# A nanobody against ribosomal protein bS20

The target is the bacterial small ribosomal subunit protein bS20.

Target sequence: MAHSKSAKKRIRQNEKRRLHNKALRSAAKTAIKKVMSAIEEGNLEEAKKLLPYAQKKIDKACKRNVIHKNNGARKKSRLYRLVQSISESKEES

Starting nanobody, numbered sequentially along the chain: QVQLQESGGGLVQAGGSLRLSCAASGSNDRFLREDWDRQAPGKQRELVATIYRRGTIKYADSVKGRFTISRDNAKNTVYLQMNSLKPEDTAVYYCNAVVMYEDFGPTNYWGQGTQVTVSS

Modelled complex:
């Protein structure tokens, strides 16, 4: 049995927030996977097209503190370098 | 670290065939793509053939229809079958792998090269 209106309202608001945060994480994760799929197939045009969208989703998740800013920056940097790796001249090791 | 070793180069008459191999020192699980490049004396290095992680293959126009790239993941080895060889195919052929790492950007590894000489 519910103890107060304030407790019931808090439960509903927490669940709404949890679902929203899950959607933000999922959107970022899905966008990253699409870029990765294009990279792994060597589809440069598709990868270049999808990269800004993935960056936007990562930034949105960071702005809402769903992903830590440092983790978001690493994800964006890695994706950018991977896209460049299928379009740039190679260096000797 | 990844080490790549090319083999199978040599001297062959025009119209002949050679098969190059590139063996990796370890697992290719993290390889994004593997390339064959070539460099003739006095010329810039050029990309000859590429095989991507998901199996997409691309060729330079100058070798299309004559060269075939393939991969044996059990042996961590990539091959370049070169048929209908021409004198202009004479070059040092290099194997290259672009390797993906979880915590930093991709890294290129190069083999030492193998000489292919096609005589008239």
């Amino acid at each position: 049995m519910a103890h107060s209106k304030s407790a019931k309202k808090r439960i509903r608001q927490n669940e709404k927030r949890r679902l929203h945060n899950k959607a933000l994480r999922s959107a970022a994760k899905t966008a990253i996977k699409k870029v990765m799929s294009a990279i792994e197939e060597g589809n440069l045009e598709e990868a270049k097209k999808l990269l800004p969208y993935a960056q936007k989703k990562i930034d949105k998740a960071c702005k809402r503190n769903v992903i830590h800013k440092n983790n978001g920056a690493r994800k964006k940097s890695r994706l950018y370098r991977l896209v460049q790796s299928i379009s740039e001249s190679k260096e000797e090791s | 670290q990844v080490q790549l070793q090319e083999s199978g180069g040599g001297l062959v008459q025009a119209g002949g065939s050679l098969r190059l191999s590139c063996a990796a020192s370890g697992s290719n699980d993290r390889f994004l793509r593997e390339d064959w490049d070539r460099q003739a004396p006095g010329k810039q290095r050029e990309l000859v053939a590429t095989i991507y992680r998901r199996g997409t293959i691309k060729y330079a126009d100058s070798v299309k229809g004559r060269f075939t790239i393939s991969r044996d993941n059990a042996k961590n080895t990539v091959y370049l079958q070169m048929n209908s060889l021409k004198p202009e195919d004479t070059a040092v052929y290099y194997c290259n792998a672009v390797v993906m790492y979880e915590d930093f950007g991709p890294t290129n590894y190069w083999g030492q090269g193998t000489q292919v000489t096609v005589s008239s």

All structures and outcomes here were computed, and none was measured.

## 1. E102R, F104V and N108Q

The first mutant combined E102R, F104V and N108Q in CDR3, and its predicted affinity fell sharply. In the starting binder, E102 and F104 had only grazed target R78 and R81, respectively, while N108 rested against target K90. The mutant could not be placed reliably, so no edit could be singled out.

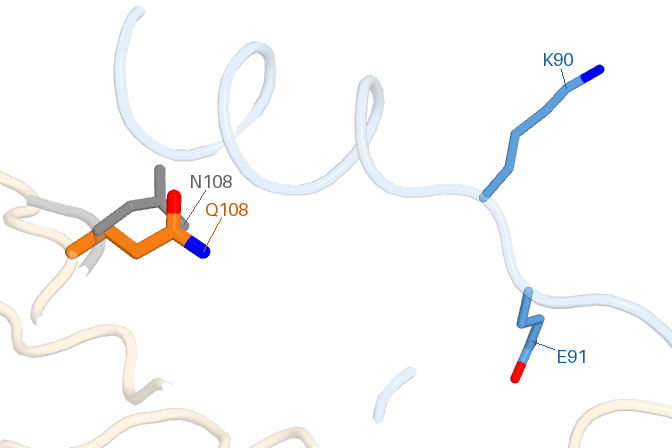
N108Q near target K90 and E91, with the old side chain gray, the new one orange and target residues blue. Dashes in these pictures mark polar contacts in a single prediction; only those that persist from model to model count as bonds in the text.

## 2. Y52L, F104W and N108D

Y52L in CDR2, with F104W and N108D in CDR3, was predicted to impair binding severely. Binder Y52 had lain against target E41, G42 and I86, a surface that leucine might cover less well than a flat ring. With no dependable structure for the mutant, that remained conjecture. The starting design stayed the running best.

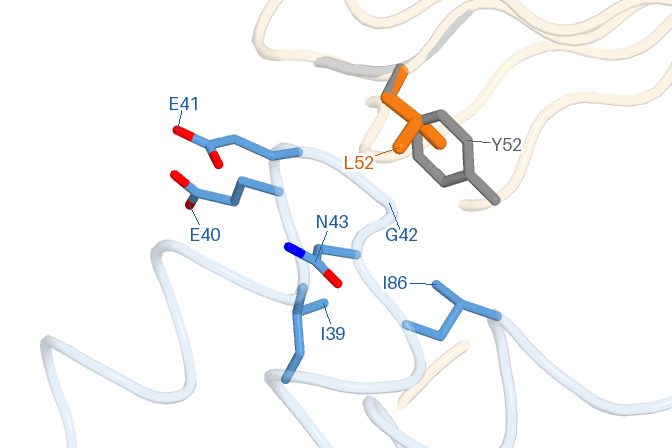
Y52L with target I39, E40, E41, G42, N43 and I86, the mutant laid onto the earlier design's pose.

## 3. L32F and P106R

With L32F in CDR1 and P106R in CDR3, the modelled interface deteriorated. Binder F32 kept leucine's contact with target I39 but exchanged E40 for I86. Binder R106 still touched target L82, reached E91 and hydrogen-bonded to S85, but gave up proline's contact with R81. An arginine may be unwelcome on this basic stretch of helix, though the contacts did not settle the cause. Both edits were dropped.

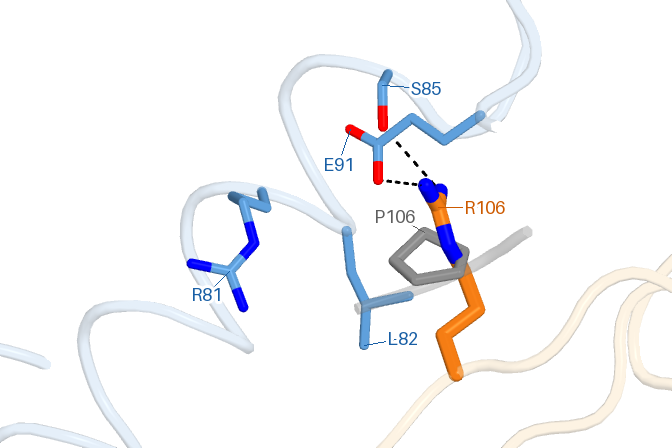
P106R beside target R81, L82, S85 and E91.

## 4. T56K and E102D

T56K in CDR2 and E102D in CDR3 made the nanobody less likely to bind, by the model. Binder T56 had hydrogen-bonded to the backbone of target E41, whereas lysine merely leaned on E41 and G42. Binder K58 also lost its bond to target G42, and binder L32 left target I39 and E40. These losses perhaps outweighed a new hydrogen bond from the backbone of binder D102 to target R78, and the pair was discarded.

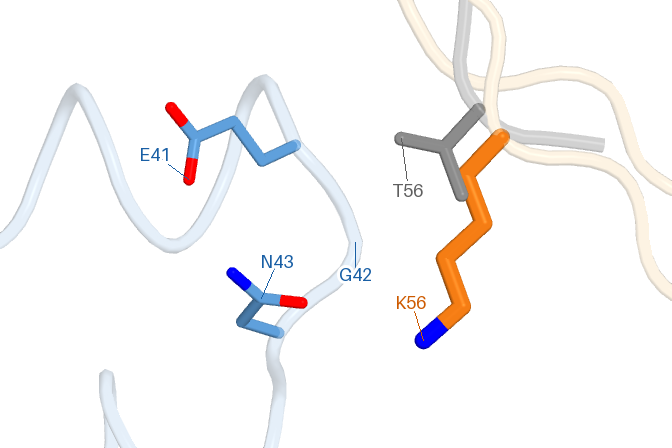
T56K next to target E41, G42 and N43.

## 5. R54H, Y101N and P106E

Predicted affinity decreased steeply for R54H in CDR2 with Y101N and P106E in CDR3. Binder R54 had hydrogen-bonded to target S37 and formed a salt bridge with E40, which a shorter, mostly neutral histidine would struggle to reproduce. Binder Y101 had bonded through its backbone to target R78, and P106 had sat against target R81, L82 and S85. No trustworthy placement emerged to tell the effects apart, and the starting design stood.

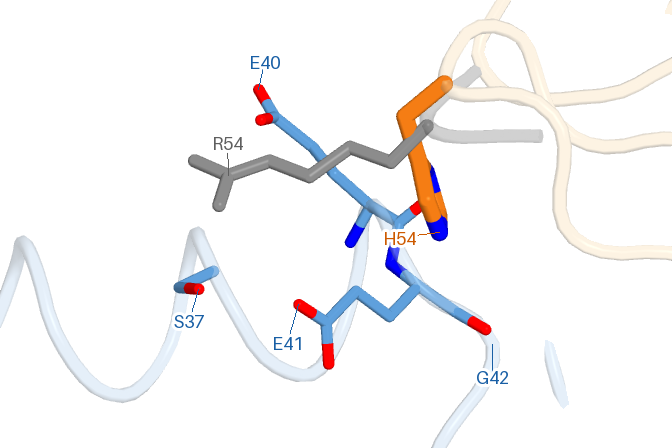
R54H with target S37, E40, E41 and G42, the mutant laid onto the earlier design's pose.

## 6. Y52F, G105E and N108R

Y52F in CDR2, together with G105E and N108R in CDR3, was predicted to improve binding. Lacking the hydroxyl, binder F52 stayed on target E41 and G42 and traded I86 for L44, while binder L32, R33 and V98 gained contact with target I86. Binder E105 formed a salt bridge with target R78, which glycine could not offer. The gain came even though binder R108 lay near the like charge of target K90. All three edits entered the running best.

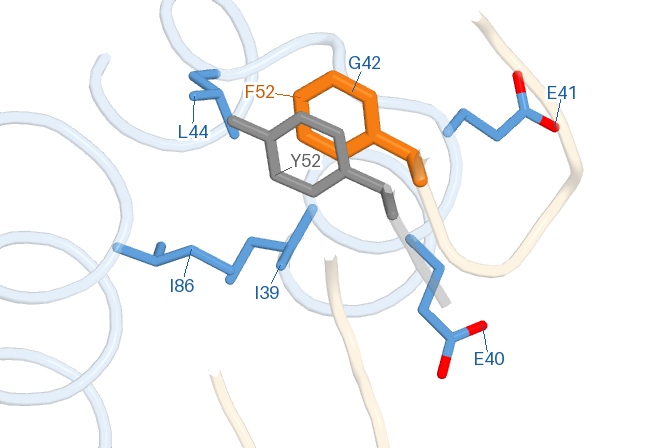
Y52F among target I39, E40, E41, G42, L44 and I86.

## 7. F52L and F104N

The modelled interface deteriorated badly with F52L in CDR2 and F104N in CDR3. In the running best, binder F104 had settled against target I32, M36, R78, L79 and L82. Polar asparagine made no lasting contact with this largely hydrophobic patch. The binder shifted, and its L52 touched target N43 instead of E41, G42 and L44. Losing either ring could have loosened the pose, and neither edit was kept.

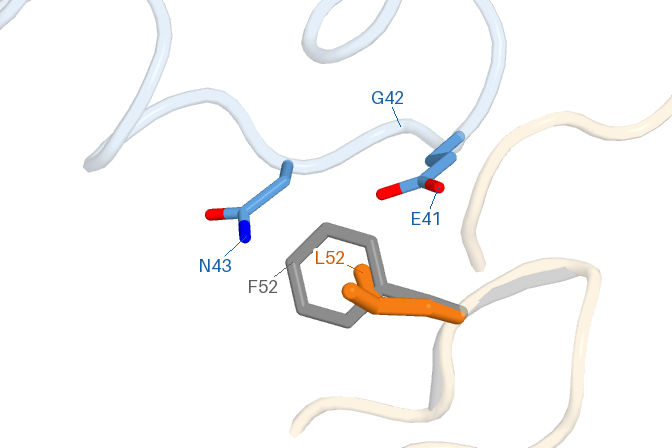
F52L near target E41, G42 and N43, the old binder laid onto the new pose.

## 8. R53L and P106H

Predicted affinity increased with R53L in CDR2 and P106H in CDR3. Binder L53 still touched target E40 but surrendered arginine's salt bridge, and binder R30 paired with E40 instead. Binder H106 covered target R81 as well as L82, where proline had by then touched only L82. Binder D35 and D37 lost their salt bridges to target K90, suggesting that these were dispensable. The mutant became the running best.

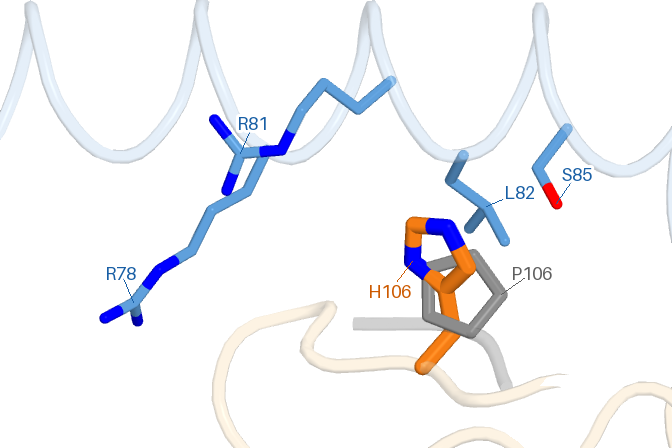
P106H alongside target R78, R81, L82 and S85.

## 9. R54L and F104Y

R54L in CDR2 and F104Y in CDR3 were predicted to impair binding. Binder L54 preserved the backbone hydrogen bond to target E40 but could not replace arginine's salt bridges to E40 and E41, and binder R30 lost its own to E40. Binder Y104 kept target I32 and M36 but lost R78. Unpaired target acids, or a hydroxyl on a hydrophobic patch, could explain the decline. The running best was unchanged.

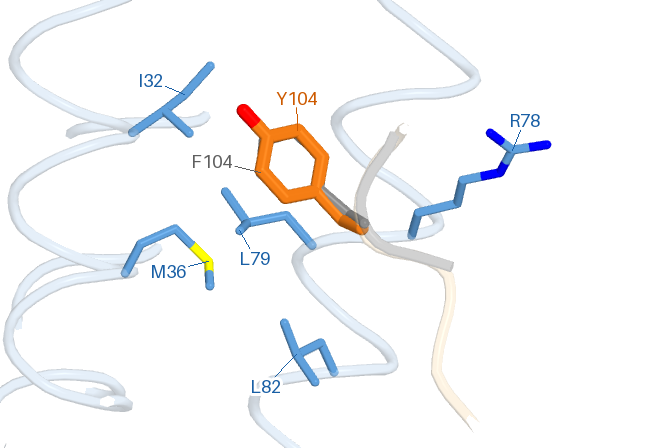
F104Y facing target I32, M36, R78, L79 and L82.

## 10. F52Y, K58R and R108E

A mutant carrying F52Y and K58R in CDR2 and R108E in CDR3 was less likely to bind, by the model. Binder Y52 swapped target L44 back for I86, and binder R58 kept lysine's bond to the backbone of target G42. Binder E108 lost arginine's hydrogen bond to the backbone of target S85 and only brushed K90 and E91. Salt bridges from binder D35 and D37 to target K90 returned without rescuing the mutant, which was set aside.

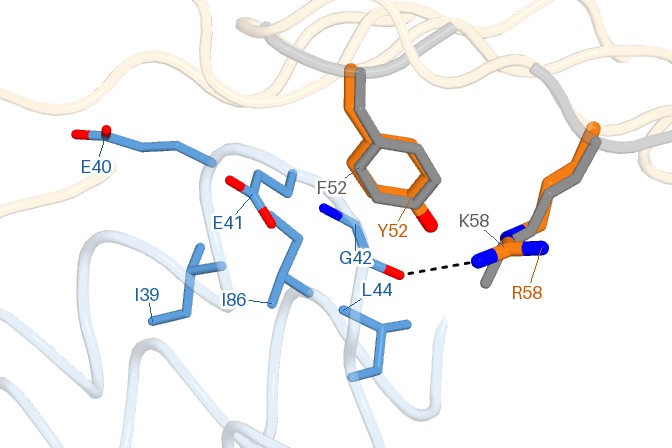
F52Y and K58R with target I39, E40, E41, G42, L44 and I86.

## 11. L32V and L53D

L32V in CDR1 and L53D in CDR2 brought a large decrease in predicted affinity. Binder L32 had nestled against target I39, L82 and I86, but the shorter valine scarcely reached I39 and I86. Binder D53 put a negative charge beside target E40. Poorer hydrophobic filling and charge repulsion were both plausible causes, and the leucines were retained.

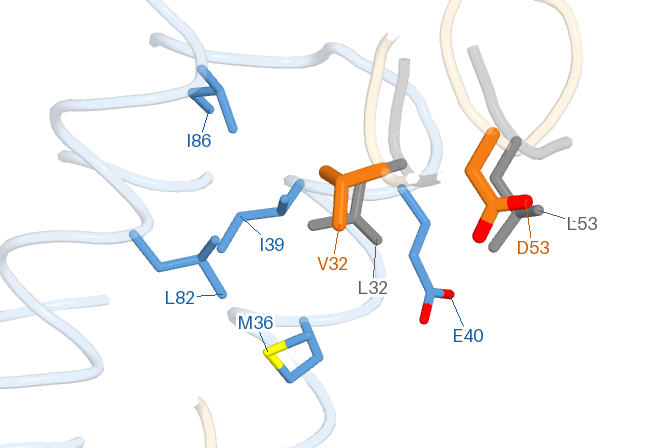
L32V and L53D near target M36, I39, E40, L82 and I86.

## 12. L32Y, F52W and R108P

L32Y in CDR1, F52W in CDR2 and R108P in CDR3 left the nanobody much less likely to bind, by the model. Binder Y32 hydrogen-bonded to target S85 but lost I86, and binder W52 lost target L44. Proline at binder position 108 could not donate arginine's hydrogen bond to the backbone of target S85. The larger rings may have fitted poorly, since binder R33 and K58 also lost contacts. None of the edits was carried forward.

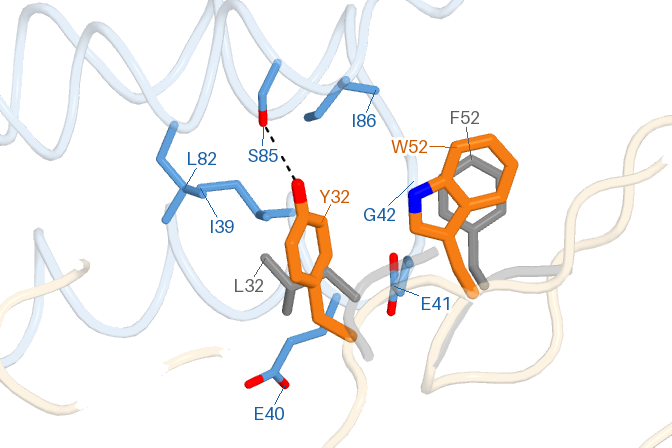
F52W and L32Y with target I39, E40, E41, G42, L82, S85 and I86.

## 13. M100L, F104L and T107G

The modelled interface improved with M100L, F104L and T107G, all in CDR3. Binder L100 held methionine's contact with target M36. Binder L104 kept target I32 and M36 and exchanged R78 for L79, so a branched aliphatic chain may suit this patch better than a ring. Binder position 107 had no lasting contact before or after, though glycine might have let the loop adjust, as binder H106 gained a hydrogen bond to target S85. The three edits joined the running best.

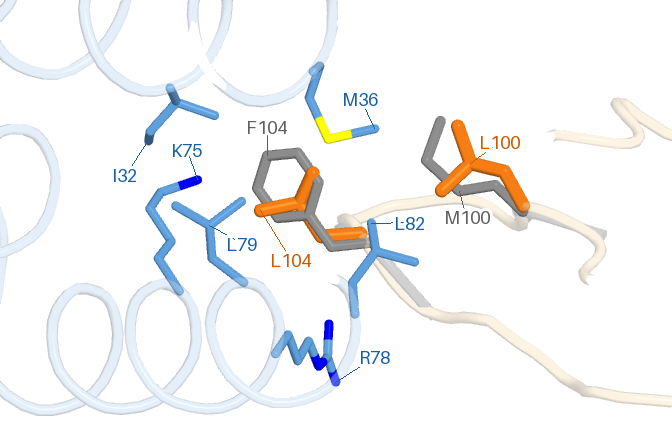
F104L and M100L beside target I32, M36, K75, R78, L79 and L82.

## 14. N28D, D29G and V98I

N28D and D29G in CDR1, with V98I in CDR3, left predicted affinity about the same. Neither CDR1 position engaged the target steadily, before or after. Binder I98 added target S85 to valine's contact with I86, and binder D103 formed a salt bridge with target K75. The extra contacts brought no evident benefit, and the running best stayed.

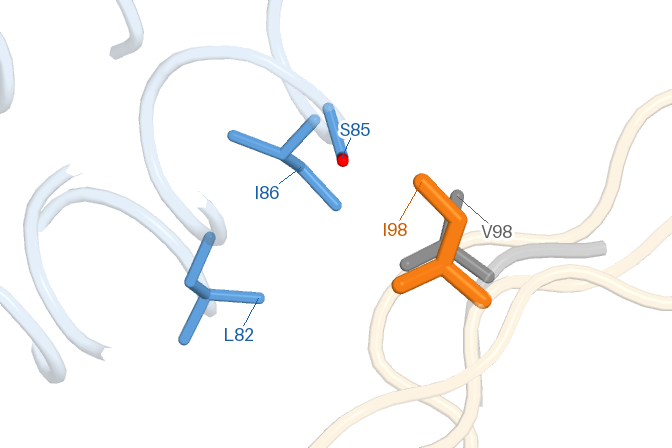
V98I near target L82, S85 and I86.

## 15. R30T and V98I

R30T in CDR1 with V98I in CDR3 was predicted neither to improve nor to impair binding appreciably. Threonine gave up the salt bridge between binder R30 and target E40, and binder I98 again reached target S85 and I86. The bridge may have mattered little with binder R54 also serving E40, or the edits may have offset each other. They were not adopted.

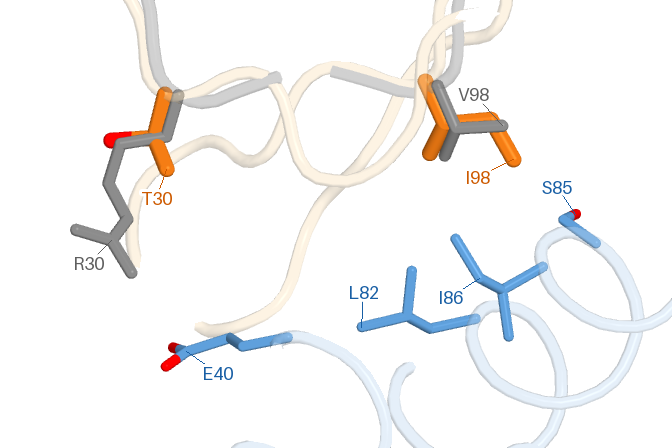
V98I and R30T with target E40, L82, S85 and I86.

## 16. N28D and K58E

With N28D in CDR1 and K58E in CDR2, the modelled interface was about as good as before. Binder position 28 still had no lasting contact. Binder E58 lost lysine's hydrogen bond to the backbone of target G42 and only skimmed that residue, suggesting that the bond contributed little. The running best was kept.

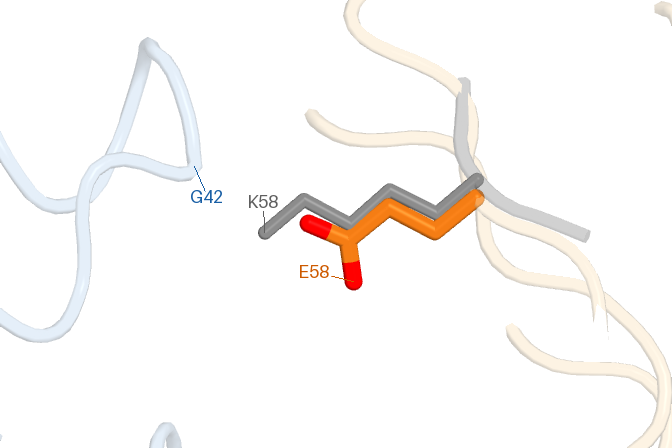
K58E beside target G42.

## The best design and what the target favors

The best design was mutant 13, carrying Y52F, R53L, M100L, F104L, G105E, P106H, T107G and N108R. It was predicted to bind far better than the start, with a confidently modelled interface.

Final sequence: QVQLQESGGGLVQAGGSLRLSCAASGSNDRFLREDWDRQAPGKQRELVATIFLRGTIKYADSVKGRFTISRDNAKNTVYLQMNSLKPEDTAVYYCNAVVLYEDLEHGRYWGQGTQVTVSS

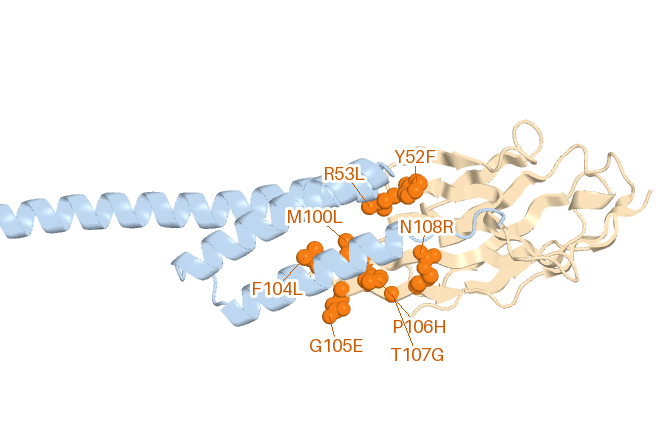
The final complex, with the target pale blue, the binder pale orange and side chains that differ from the start as orange spheres.

Because edits always came in groups, the preferences at single positions are inferences. The predictions favored covering the target's hydrophobic helical surface with leucines: binder L32 on target I39 and L82, and binder L100 and L104 around target I32, M36 and L79. Binder R33 and V98 covered target I86, and a phenylalanine at binder position 52 suited target E41, G42 and L44.

Around that surface, the predictions favored complementary charges and hydrogen bonds. Binder R54 paired with target E40 and E41, with an uncharged L53 beside it, and binder E105 paired with target R78. Binder T56 bonded to the backbone of target E41, and binder H106 and R108 bonded to target S85. Salt bridges to target K90 appeared unnecessary, and binder positions 28, 29, 30 and 58 tolerated the changes tried.

The predictions argued against placing an acid at binder position 53, removing R54, or putting a polar side chain at 104. They also disfavored valine or aromatic rings at binder position 32, and leucine or tryptophan at 52.